Interviewer: The target is a serine aminopeptidase S33 domain-containing protein: MNSRKKRTLMQKTVIFCLAFLHVLGMAKQTNAANREINTDSMLFQEVIIELAGTAATEAHYFAGKKNRGVILAPGAMFSKESWHFLAARLQDLEISSLALDSGSTPDLLNSIAFLKTKGVHKIAVVGASAGGAGVLSTLRDTPDPLVDRVVLLAPAGGIPLQNSTMKKLFIVAEDDMISSSAEVYKLYKSSSDPKLYREFKGSDHAQRLFESEEKENIIQLIIDFIQN

The starting nanobody, numbered sequentially, is: QVKLEESGGGSVQAGGSLRLSCAASGHIDSVFFKGWFRQVPGKEREGVARIITSDGSTWYADSVRDRFTISQDNAKNTVYLQMNSLKLEDTAIYYCTLELVYDRSRGRFYDVWGQGTQVTVSS

The two are predicted to dock like this:
């Protein structure tokens, strides 16, 4: 393949990718508007988010009017739909949120950028299990934090957070068999202030805690932490 | 280390205009957003305007829309805020920001904030 054909193919590829992104963006905006879910208490849009040079992120965007926003990163066995109940509660308080399928660094960075395009500048992240480990990895050791609140729901490993301007909340079940309370407590102890640790009775892992009798207490704890 | 230097603040009569400038110095591989925030003493810092570095797309707070214009000069790593039809409620400390800054040597993203410049609008 000669250099002229190679250049032409690359030029067509770039134009196709840009045109595809533009058409896909327009189609997703149209599909998001057409897919506005008619529930009594919930309205969200399906969005595709791409920060240049990264893989795209598919998310459910729950718009609010406050400059507080929340990123919801699930455990490996869960998807963005598993966060709809909390996203709806946040939206009732006019707090925007993005429900994700993972807590990967690209997904978290794309989500931060997306919320900033919507005028949000106070960003919190809730990361469960594997999503919690992703949050810890993404936010480690930054002098100016990308977010101001972090909620770690039974994080499945990770390293401690040392930034002192970022508030941290660690939540775990006393008898969690996947992310032991002893290991989560060690992460909490090794992380810098300001930080909080809350342990709940039972053995429910991460997002399974929202299927327990503690559901409303945990939701309220998270909401109070994000707002204050 | 990246440093931000704001200029152009000061005192002006209501209805007047000011132009804020913010020059970035230091090593930057890329910057996703440039922006302006403001803070009235005793209140929380609020966003005023953002511009996406790559395509120039803008966002404005409702309170300043149609009166303020954000612009950039990427060759100089500079962001501007043109403030027209100033009101008493625009009195605040104005902060320049660079957001989602990438530094290849650190291998991560972070935000940078300026020291702030005072804008005072009098009747």
């Amino acid at each position: 393949m000669n250099s002229r054909k190679k250049r032409t193919l690359m030029q067509k590829t770039v134009i196709f990718c840009l045109a595809f992104l533009h058409v896909l963006g327009m189609a997703k905006q149209t599909n998001a508007a057409n897919r506005e879910i008619n529930t009594d208490s919930m309205l969200f849009q399906e969005v595709i988010i791409e920060l240049a040079g990264t893989a795209a992120t598919e998310a459910h965007y729950f718009a609010g009017k406050k400059n507080r926003g929340v990123i919801l990163a699930p455990g490996a066995m869960f998807s963005k739909e598993s966060w709809h109940f909390l996203a709806a509660r946040l939206q009732d308080l006019e707090i925007s949120s993005l429900a994700l399928d993972s807590g990967s660094t690209p997904d978290l960075l794309n989500s931060i950028a997306f919320l900033k395009t919507k005028g949000v500048h106070k960003i919190a992240v809730v990361g469960a299990s594997a999503g919690g480990a992703g949050v810890l990895s993404t936010l480690r050791d930054t002098p100016d934090p990308l977010v101001d609140r972090v909620v770690l729901l039974a994080p499945a490993g990770g390293i401690p957070l040392q930034n002192s301007t970022m508030k941290k909340l660690f939540i775990v079940a006393e008898d969690d068999m996947i992310s032991s309370s002893a290991e989560v407590y060690k992460l909490y102890k090794s992380s810098s202030d300001p930080k909080l640790y809350r342990e709940f009775k039972g053995s429910d892992h991460a997002q399974r805690l929202f299927e327990s009798e503690e559901k409303e207490n945990i939701i309220q704890l998270i909401i109070d932490f994000i707002q204050n | 280390q990246v440093k931000l230097e704001e200029s152009g603040g000061g005192s002006v009569q209501a209805g007047g205009s000011l132009r804020l400038s913010c020059a970035a110095s230091g090593h930057i591989d890329s910057v996703f957003f440039k922006g302006w925030f403001r803070q009235v003493p005793g209140k929380e810092r609020e966003g005023v305007a953002r511009i996406i570095t790559s395509d120039g797309s803008t966002w404005y707070a409702d309170s300043v829309r149609d009166r303020f214009t954000i612009s950039q000069d990427n060759a100089k790593n500079t962001v501007y805020l043109q403030m027209n039809s100033l009101k008493l409620e625009d009195t605040a400390i104005y902060y320049c920001t660079l957001e989602l800054v990438y530094d290849r040597s650190r291998g991560r993203f972070y935000d940078v904030w300026g020291q702030g410049t005072q804008v005072t609008v009098s009747s």

All structures and binding effects here are predictions, not measurements.

The first step is R to P at position 108 in the binder's CDR3. R108 rests against target D141 and hydrogen-bonds to its backbone. Does this compromise binding?

Designer: Yes, predicted binding falls, and no reliable pose emerges. Proline cannot donate that hydrogen bond and may distort the loop. The starting design remains our template, the best so far.

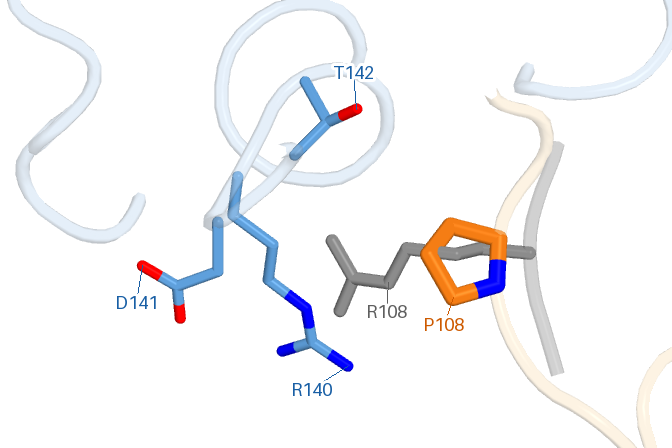
R to P at position 108, overlaid on the template's pose near target R140, D141 and T142, with the old side chain gray, the new orange and target residues blue. In every panel, a dashed line is a polar contact in that particular model; only those that persist from model to model count as bonds in the text.

Interviewer: Next come F to W at position 33, R to Q at 108 and F to Y at 109. On the target, F33 touches A113, K116 and T117, R108 touches D141, and F109 touches L109. Is binding preserved?

Designer: No, it's predicted to be reduced, with the placement uncertain. Larger rings may fit the target helix poorly, but no single mutation can be blamed.

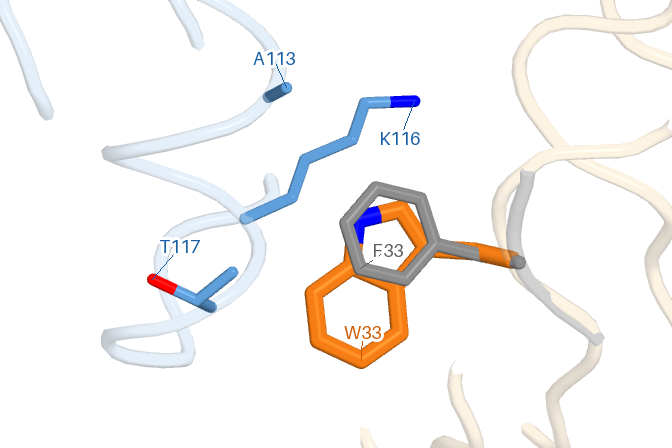
F to W at position 33, overlaid on the template's pose near target A113, K116 and T117.

Interviewer: Y110 in CDR3 only grazes target T142, D144 and L146. Is Y to Q at position 110 an improvement?

Designer: Yes, a large predicted improvement, and it becomes the template. Q110 brushes target P143, D144 and L146, while binder R108 stops packing against target D141. These contacts don't explain the gain; perhaps a slimmer, flexible side chain sits more easily beside this loop.

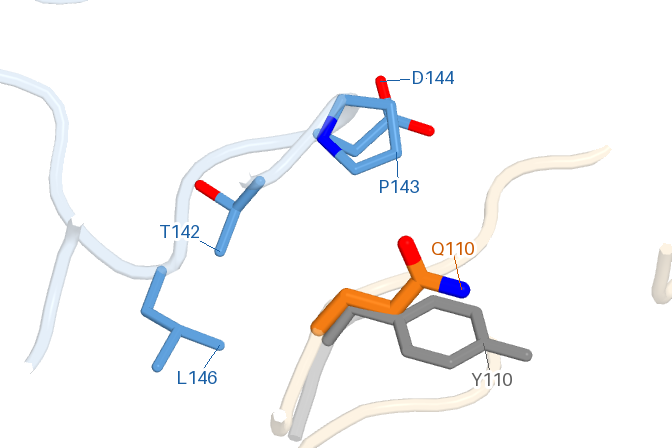
Y to Q at position 110, near target T142, P143, D144 and L146.

Interviewer: Now take S to H at position 30, E to Q at 99 and D to E at 111. S30 has no stable contact, while E99 and D111 both form salt bridges with target K116. Does this compromise binding?

Designer: Yes, severely in the prediction, leaving no dependable pose. Neutralizing one acid and lengthening the other may upset the pairing with that lysine.

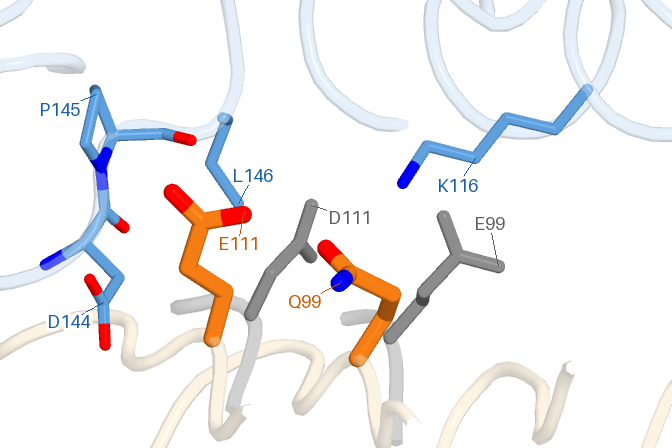
D to E at position 111 and E to Q at 99, overlaid on the template's pose near target K116 and D144.

Interviewer: Consider F to Y at position 32, G to D at 107 and F to W at 109. F32 touches target L51 and A113, G107 has no lasting partner, and F109 touches target L109 and L146. Is binding preserved?

Designer: Preserved and improved, as modelled, so all three join the template. Both new rings keep the same partners, and D107 gains a salt bridge and a backbone hydrogen bond with target R140. That charge pair plausibly helps, though its effect isn't isolated.

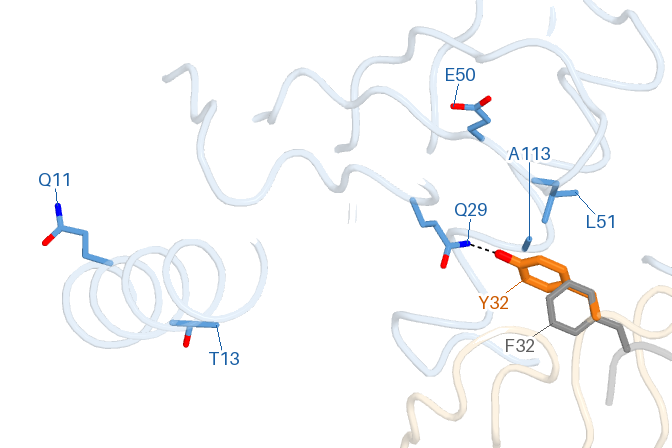
F to Y at position 32, near target E50, L51 and A113.

Interviewer: F33 in CDR1 lies against target A113, K116 and T117. Is F to L at position 33 an improvement?

Designer: No, a predicted regression. Leucine reaches only target A113. Binder I52 and W59 pick up target T117, and binder R108 picks up P143, but binder D111 loses its backbone hydrogen bond with target D144. The broad ring probably covers this helix better.

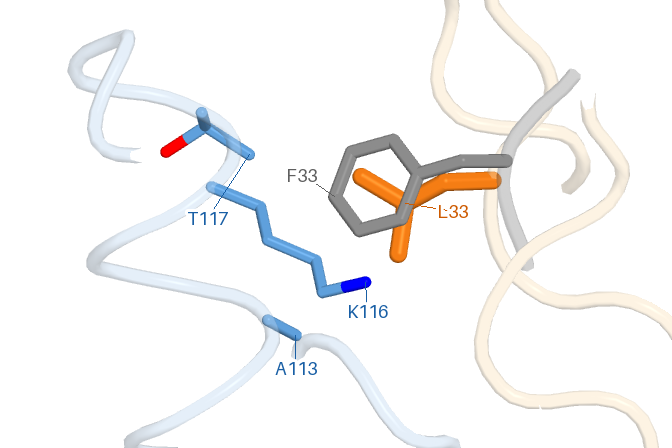
F to L at position 33, near target A113, K116 and T117.

Interviewer: This step combines F to Y at position 33, W to T at 59 and L to A at 100. F33 covers that helix, W59 touches target G119 and H121, and L100 touches target I112, A113 and L146. Does binding suffer?

Designer: Yes, computed binding drops sharply, with no settled pose. Shrinking two large side chains likely removes hydrophobic packing, though the added hydroxyl could also matter.

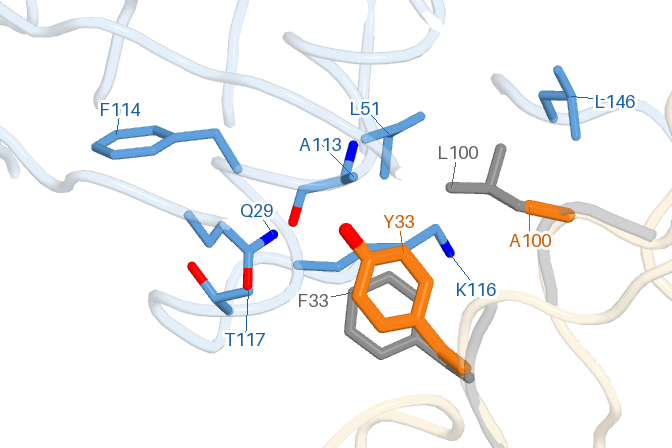
F to Y at position 33 and L to A at 100, overlaid on the template's pose near target A113, T117 and L146.

Interviewer: What about Y to K at position 32, R to K at 50 and R to Y at 108? Y32 touches target L51 and A113. R50 lies against target K116 and hydrogen-bonds to its backbone and to H121. R108 contacts target D141 and T142. Is binding preserved?

Designer: No, it's predicted to be greatly reduced. K32 trades its packing for a hydrogen bond to target A52's backbone. K50 keeps the backbone bond but loses the packing and target H121, Y108 retains only target T142, and binder L100 loses target I112. The losses probably add up.

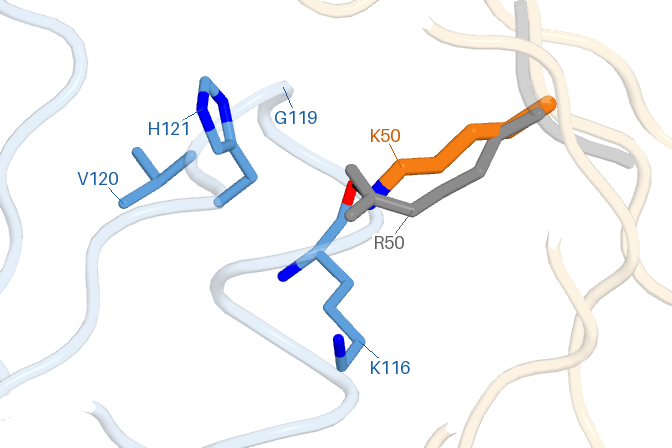
R to K at position 50, near target K116 and H121.

Interviewer: D55 in CDR2 has no consistent target contact. Is D to Y at position 55 an improvement?

Designer: No, a large predicted regression, even though Y55 touches target L18 and A19 and hydrogen-bonds to the latter's backbone. Added contacts need not mean a better design, and these don't explain the decline.

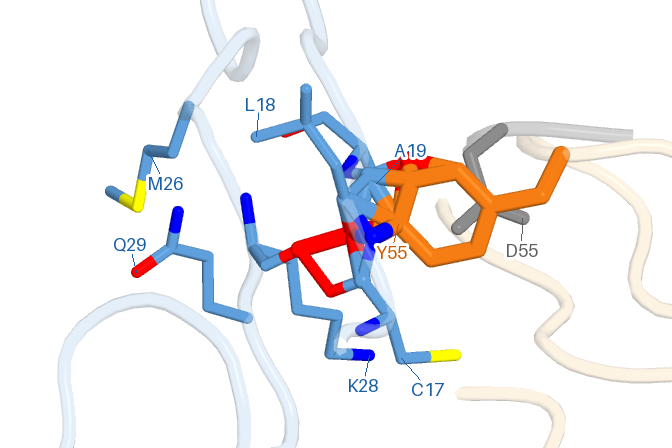
D to Y at position 55, near target L18 and A19.

Interviewer: Next are R to K at position 50, D to M at 55 and D to R at 111. R50 holds target K116 and H121, D55 lacks a partner, and D111 pairs with target K116 and the D144 backbone. Do they compromise binding?

Designer: Yes, heavily, and the prediction cannot place the binder reliably. Reversing a charge beside target K116 could turn attraction into repulsion, though the other mutations may contribute.

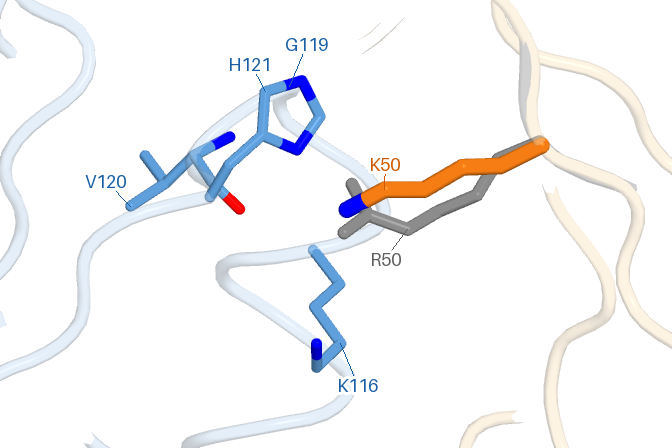
R to K at position 50, overlaid on the template's pose near target K116 and H121.

Interviewer: Is binding preserved with just D to L at position 55, replacing that unpartnered aspartate?

Designer: No, it's expected to be much weaker. L55 finds no stable partner either, and binder R50 and W59 both lose target H121. Since tyrosine also fares badly, aspartate may help indirectly, perhaps by shaping CDR2.

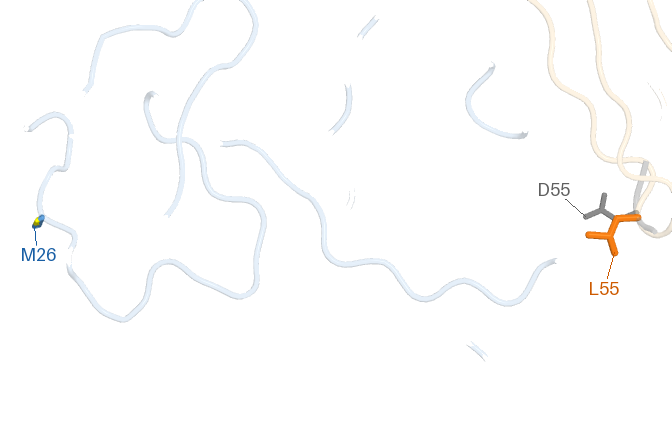
D to L at position 55, near target M26.

Interviewer: Take R to Y at position 50, D to A at 55 and W to P at 109. R50 engages target K116 and H121, D55 has no regular contact, and W109 meets target L109 and L146. Is this an improvement?

Designer: No, a steep computed regression, without a trustworthy pose. Losing arginine's hydrogen bonds, tryptophan's broad surface or the loops' shapes could each contribute.

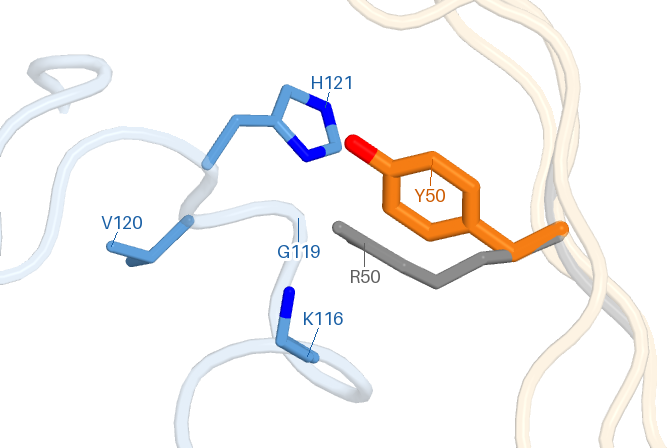
R to Y at position 50, overlaid on the template's pose near target K116 and H121.

Interviewer: E99 in CDR3 lies against target K116 and forms a salt bridge with it. Does E to Q at position 99 alone compromise binding?

Designer: Yes, predicted binding is far worse, and the pose is unresolved. Glutamine is similar in size but neutral, which suggests the charge is what matters.

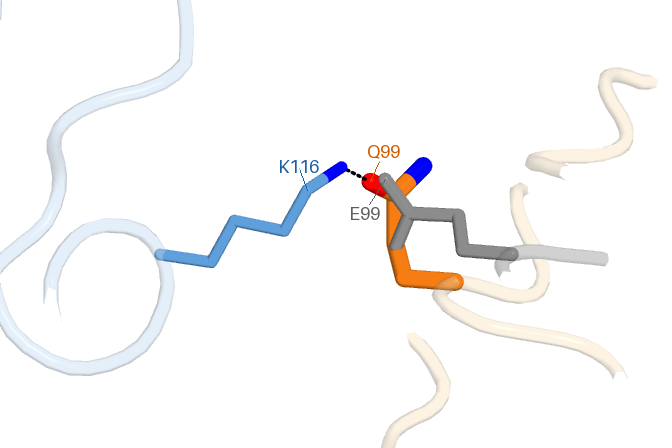
E to Q at position 99, overlaid on the template's pose near target K116.

Interviewer: Now come Y to V at position 32, R to G at 50 and D to Q at 107. Their target partners are L51 and A113, K116 and H121, and R140, respectively. Is binding preserved?

Designer: No, modelled binding falls a long way, with no clear placement. Ring packing, hydrogen bonds and a salt bridge are probably lost together.

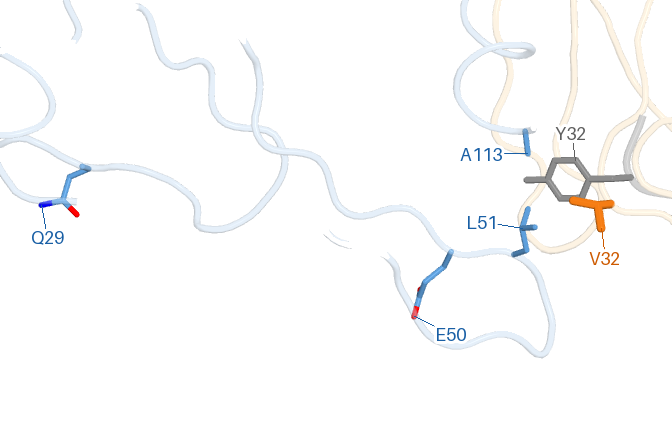
Y to V at position 32, near target L51 and A113.

Interviewer: R50 in CDR2 rests on target K116, bonding to its backbone and to H121. Is R to K at position 50 alone an improvement?

Designer: No, a major predicted regression. K50 touches and hydrogen-bonds to target H121, but loses the packing and backbone bond with K116 while staying near its positive charge. Arginine's branched tip seems to bridge both sites, whereas lysine bonds to just one, here and in the earlier combination.

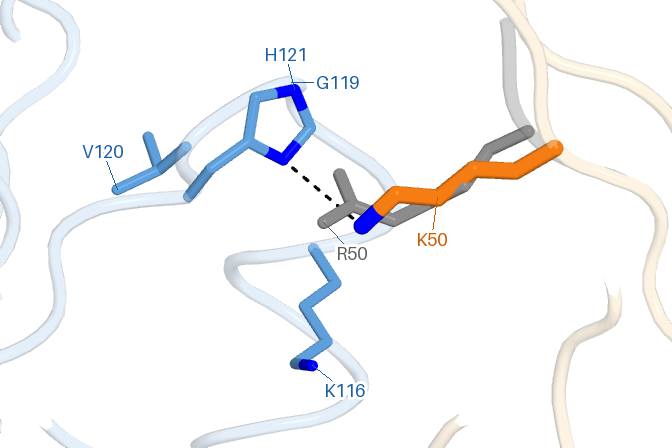
R to K at position 50, near target K116, V120 and H121.

Interviewer: Consider F to M at position 33, L to R at 100 and D to E at 107. F33 and L100 pack around target A113, and D107 pairs with target R140. Does binding suffer?

Designer: Yes, the predicted loss is large, with no convincing pose. Arginine likely suits the hydrophobic patch poorly, but its effect can't be separated from the others.

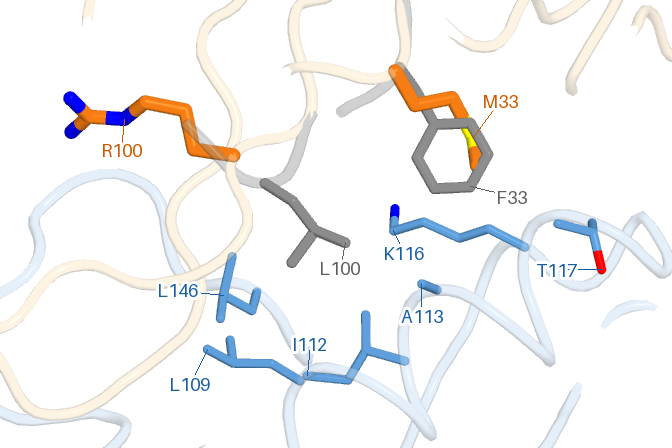
L to R at position 100 and F to M at 33, overlaid on the template's pose near target I112, A113 and L146.

Interviewer: Take Y to I at position 32, F to Y at 33 and D to S at 111. On the target, Y32 touches L51 and A113, F33 covers the helix, and D111 holds K116 and D144. Is binding preserved?

Designer: No, it's computed to be far weaker, and the pose is doubtful. Serine cannot keep the salt bridge, and CDR1 packing may also suffer.

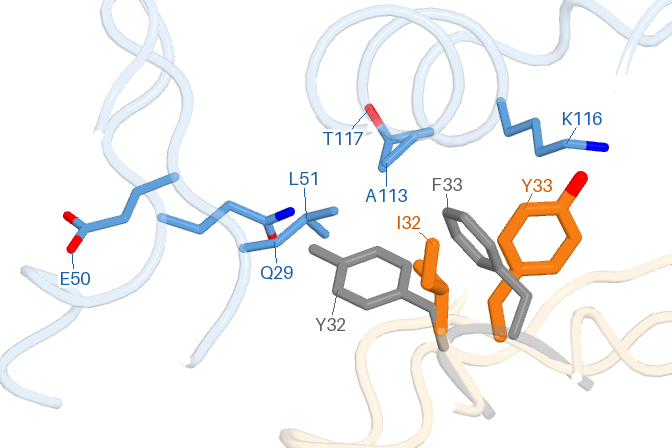
F to Y at position 33 and Y to I at 32, overlaid on the template's pose near target L51, A113 and T117.

Interviewer: Which design is best overall?

Designer: The one carrying Y to Q at position 110, F to Y at 32, G to D at 107 and F to W at 109. It is predicted to bind far better than the start, with moderate confidence in its interface.

Its sequence is: QVKLEESGGGSVQAGGSLRLSCAASGHIDSVYFKGWFRQVPGKEREGVARIITSDGSTWYADSVRDRFTISQDNAKNTVYLQMNSLKLEDTAIYYCTLELVYDRSRDRWQDVWGQGTQVTVSS

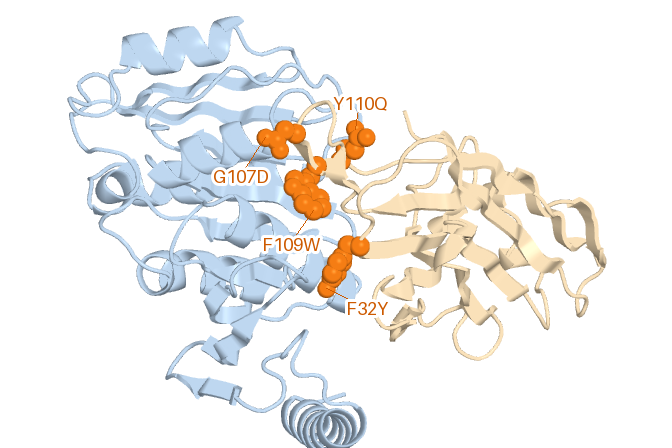
The final complex, with the target pale blue, the binder pale orange and side chains that differ from the start as orange spheres.

Interviewer: What does this target want from a binder?

Designer: The predictions favor surrounding target K116 with acids at binder positions 99 and 111, plus an arginine at 50 that links its backbone to target H121. They favor hydrophobic cover over the target helix and nearby L51 and L146, from binder Y32, F33, L100 and W109. At the edges, binder F37 and W59 meet target H121, while binder E44 and D107 pair with target K122 and R140.

Single mutations give the clearest support for binder F33, R50, D55, E99 and Q110; the rest relies on modelled contacts and combined changes. The predictions argue against neutralizing position 99, and against lysine at 50, leucine at 33, proline at 108, tyrosine at 110 and bulky hydrophobic residues at 55, even though the aspartate there makes no lasting target contact.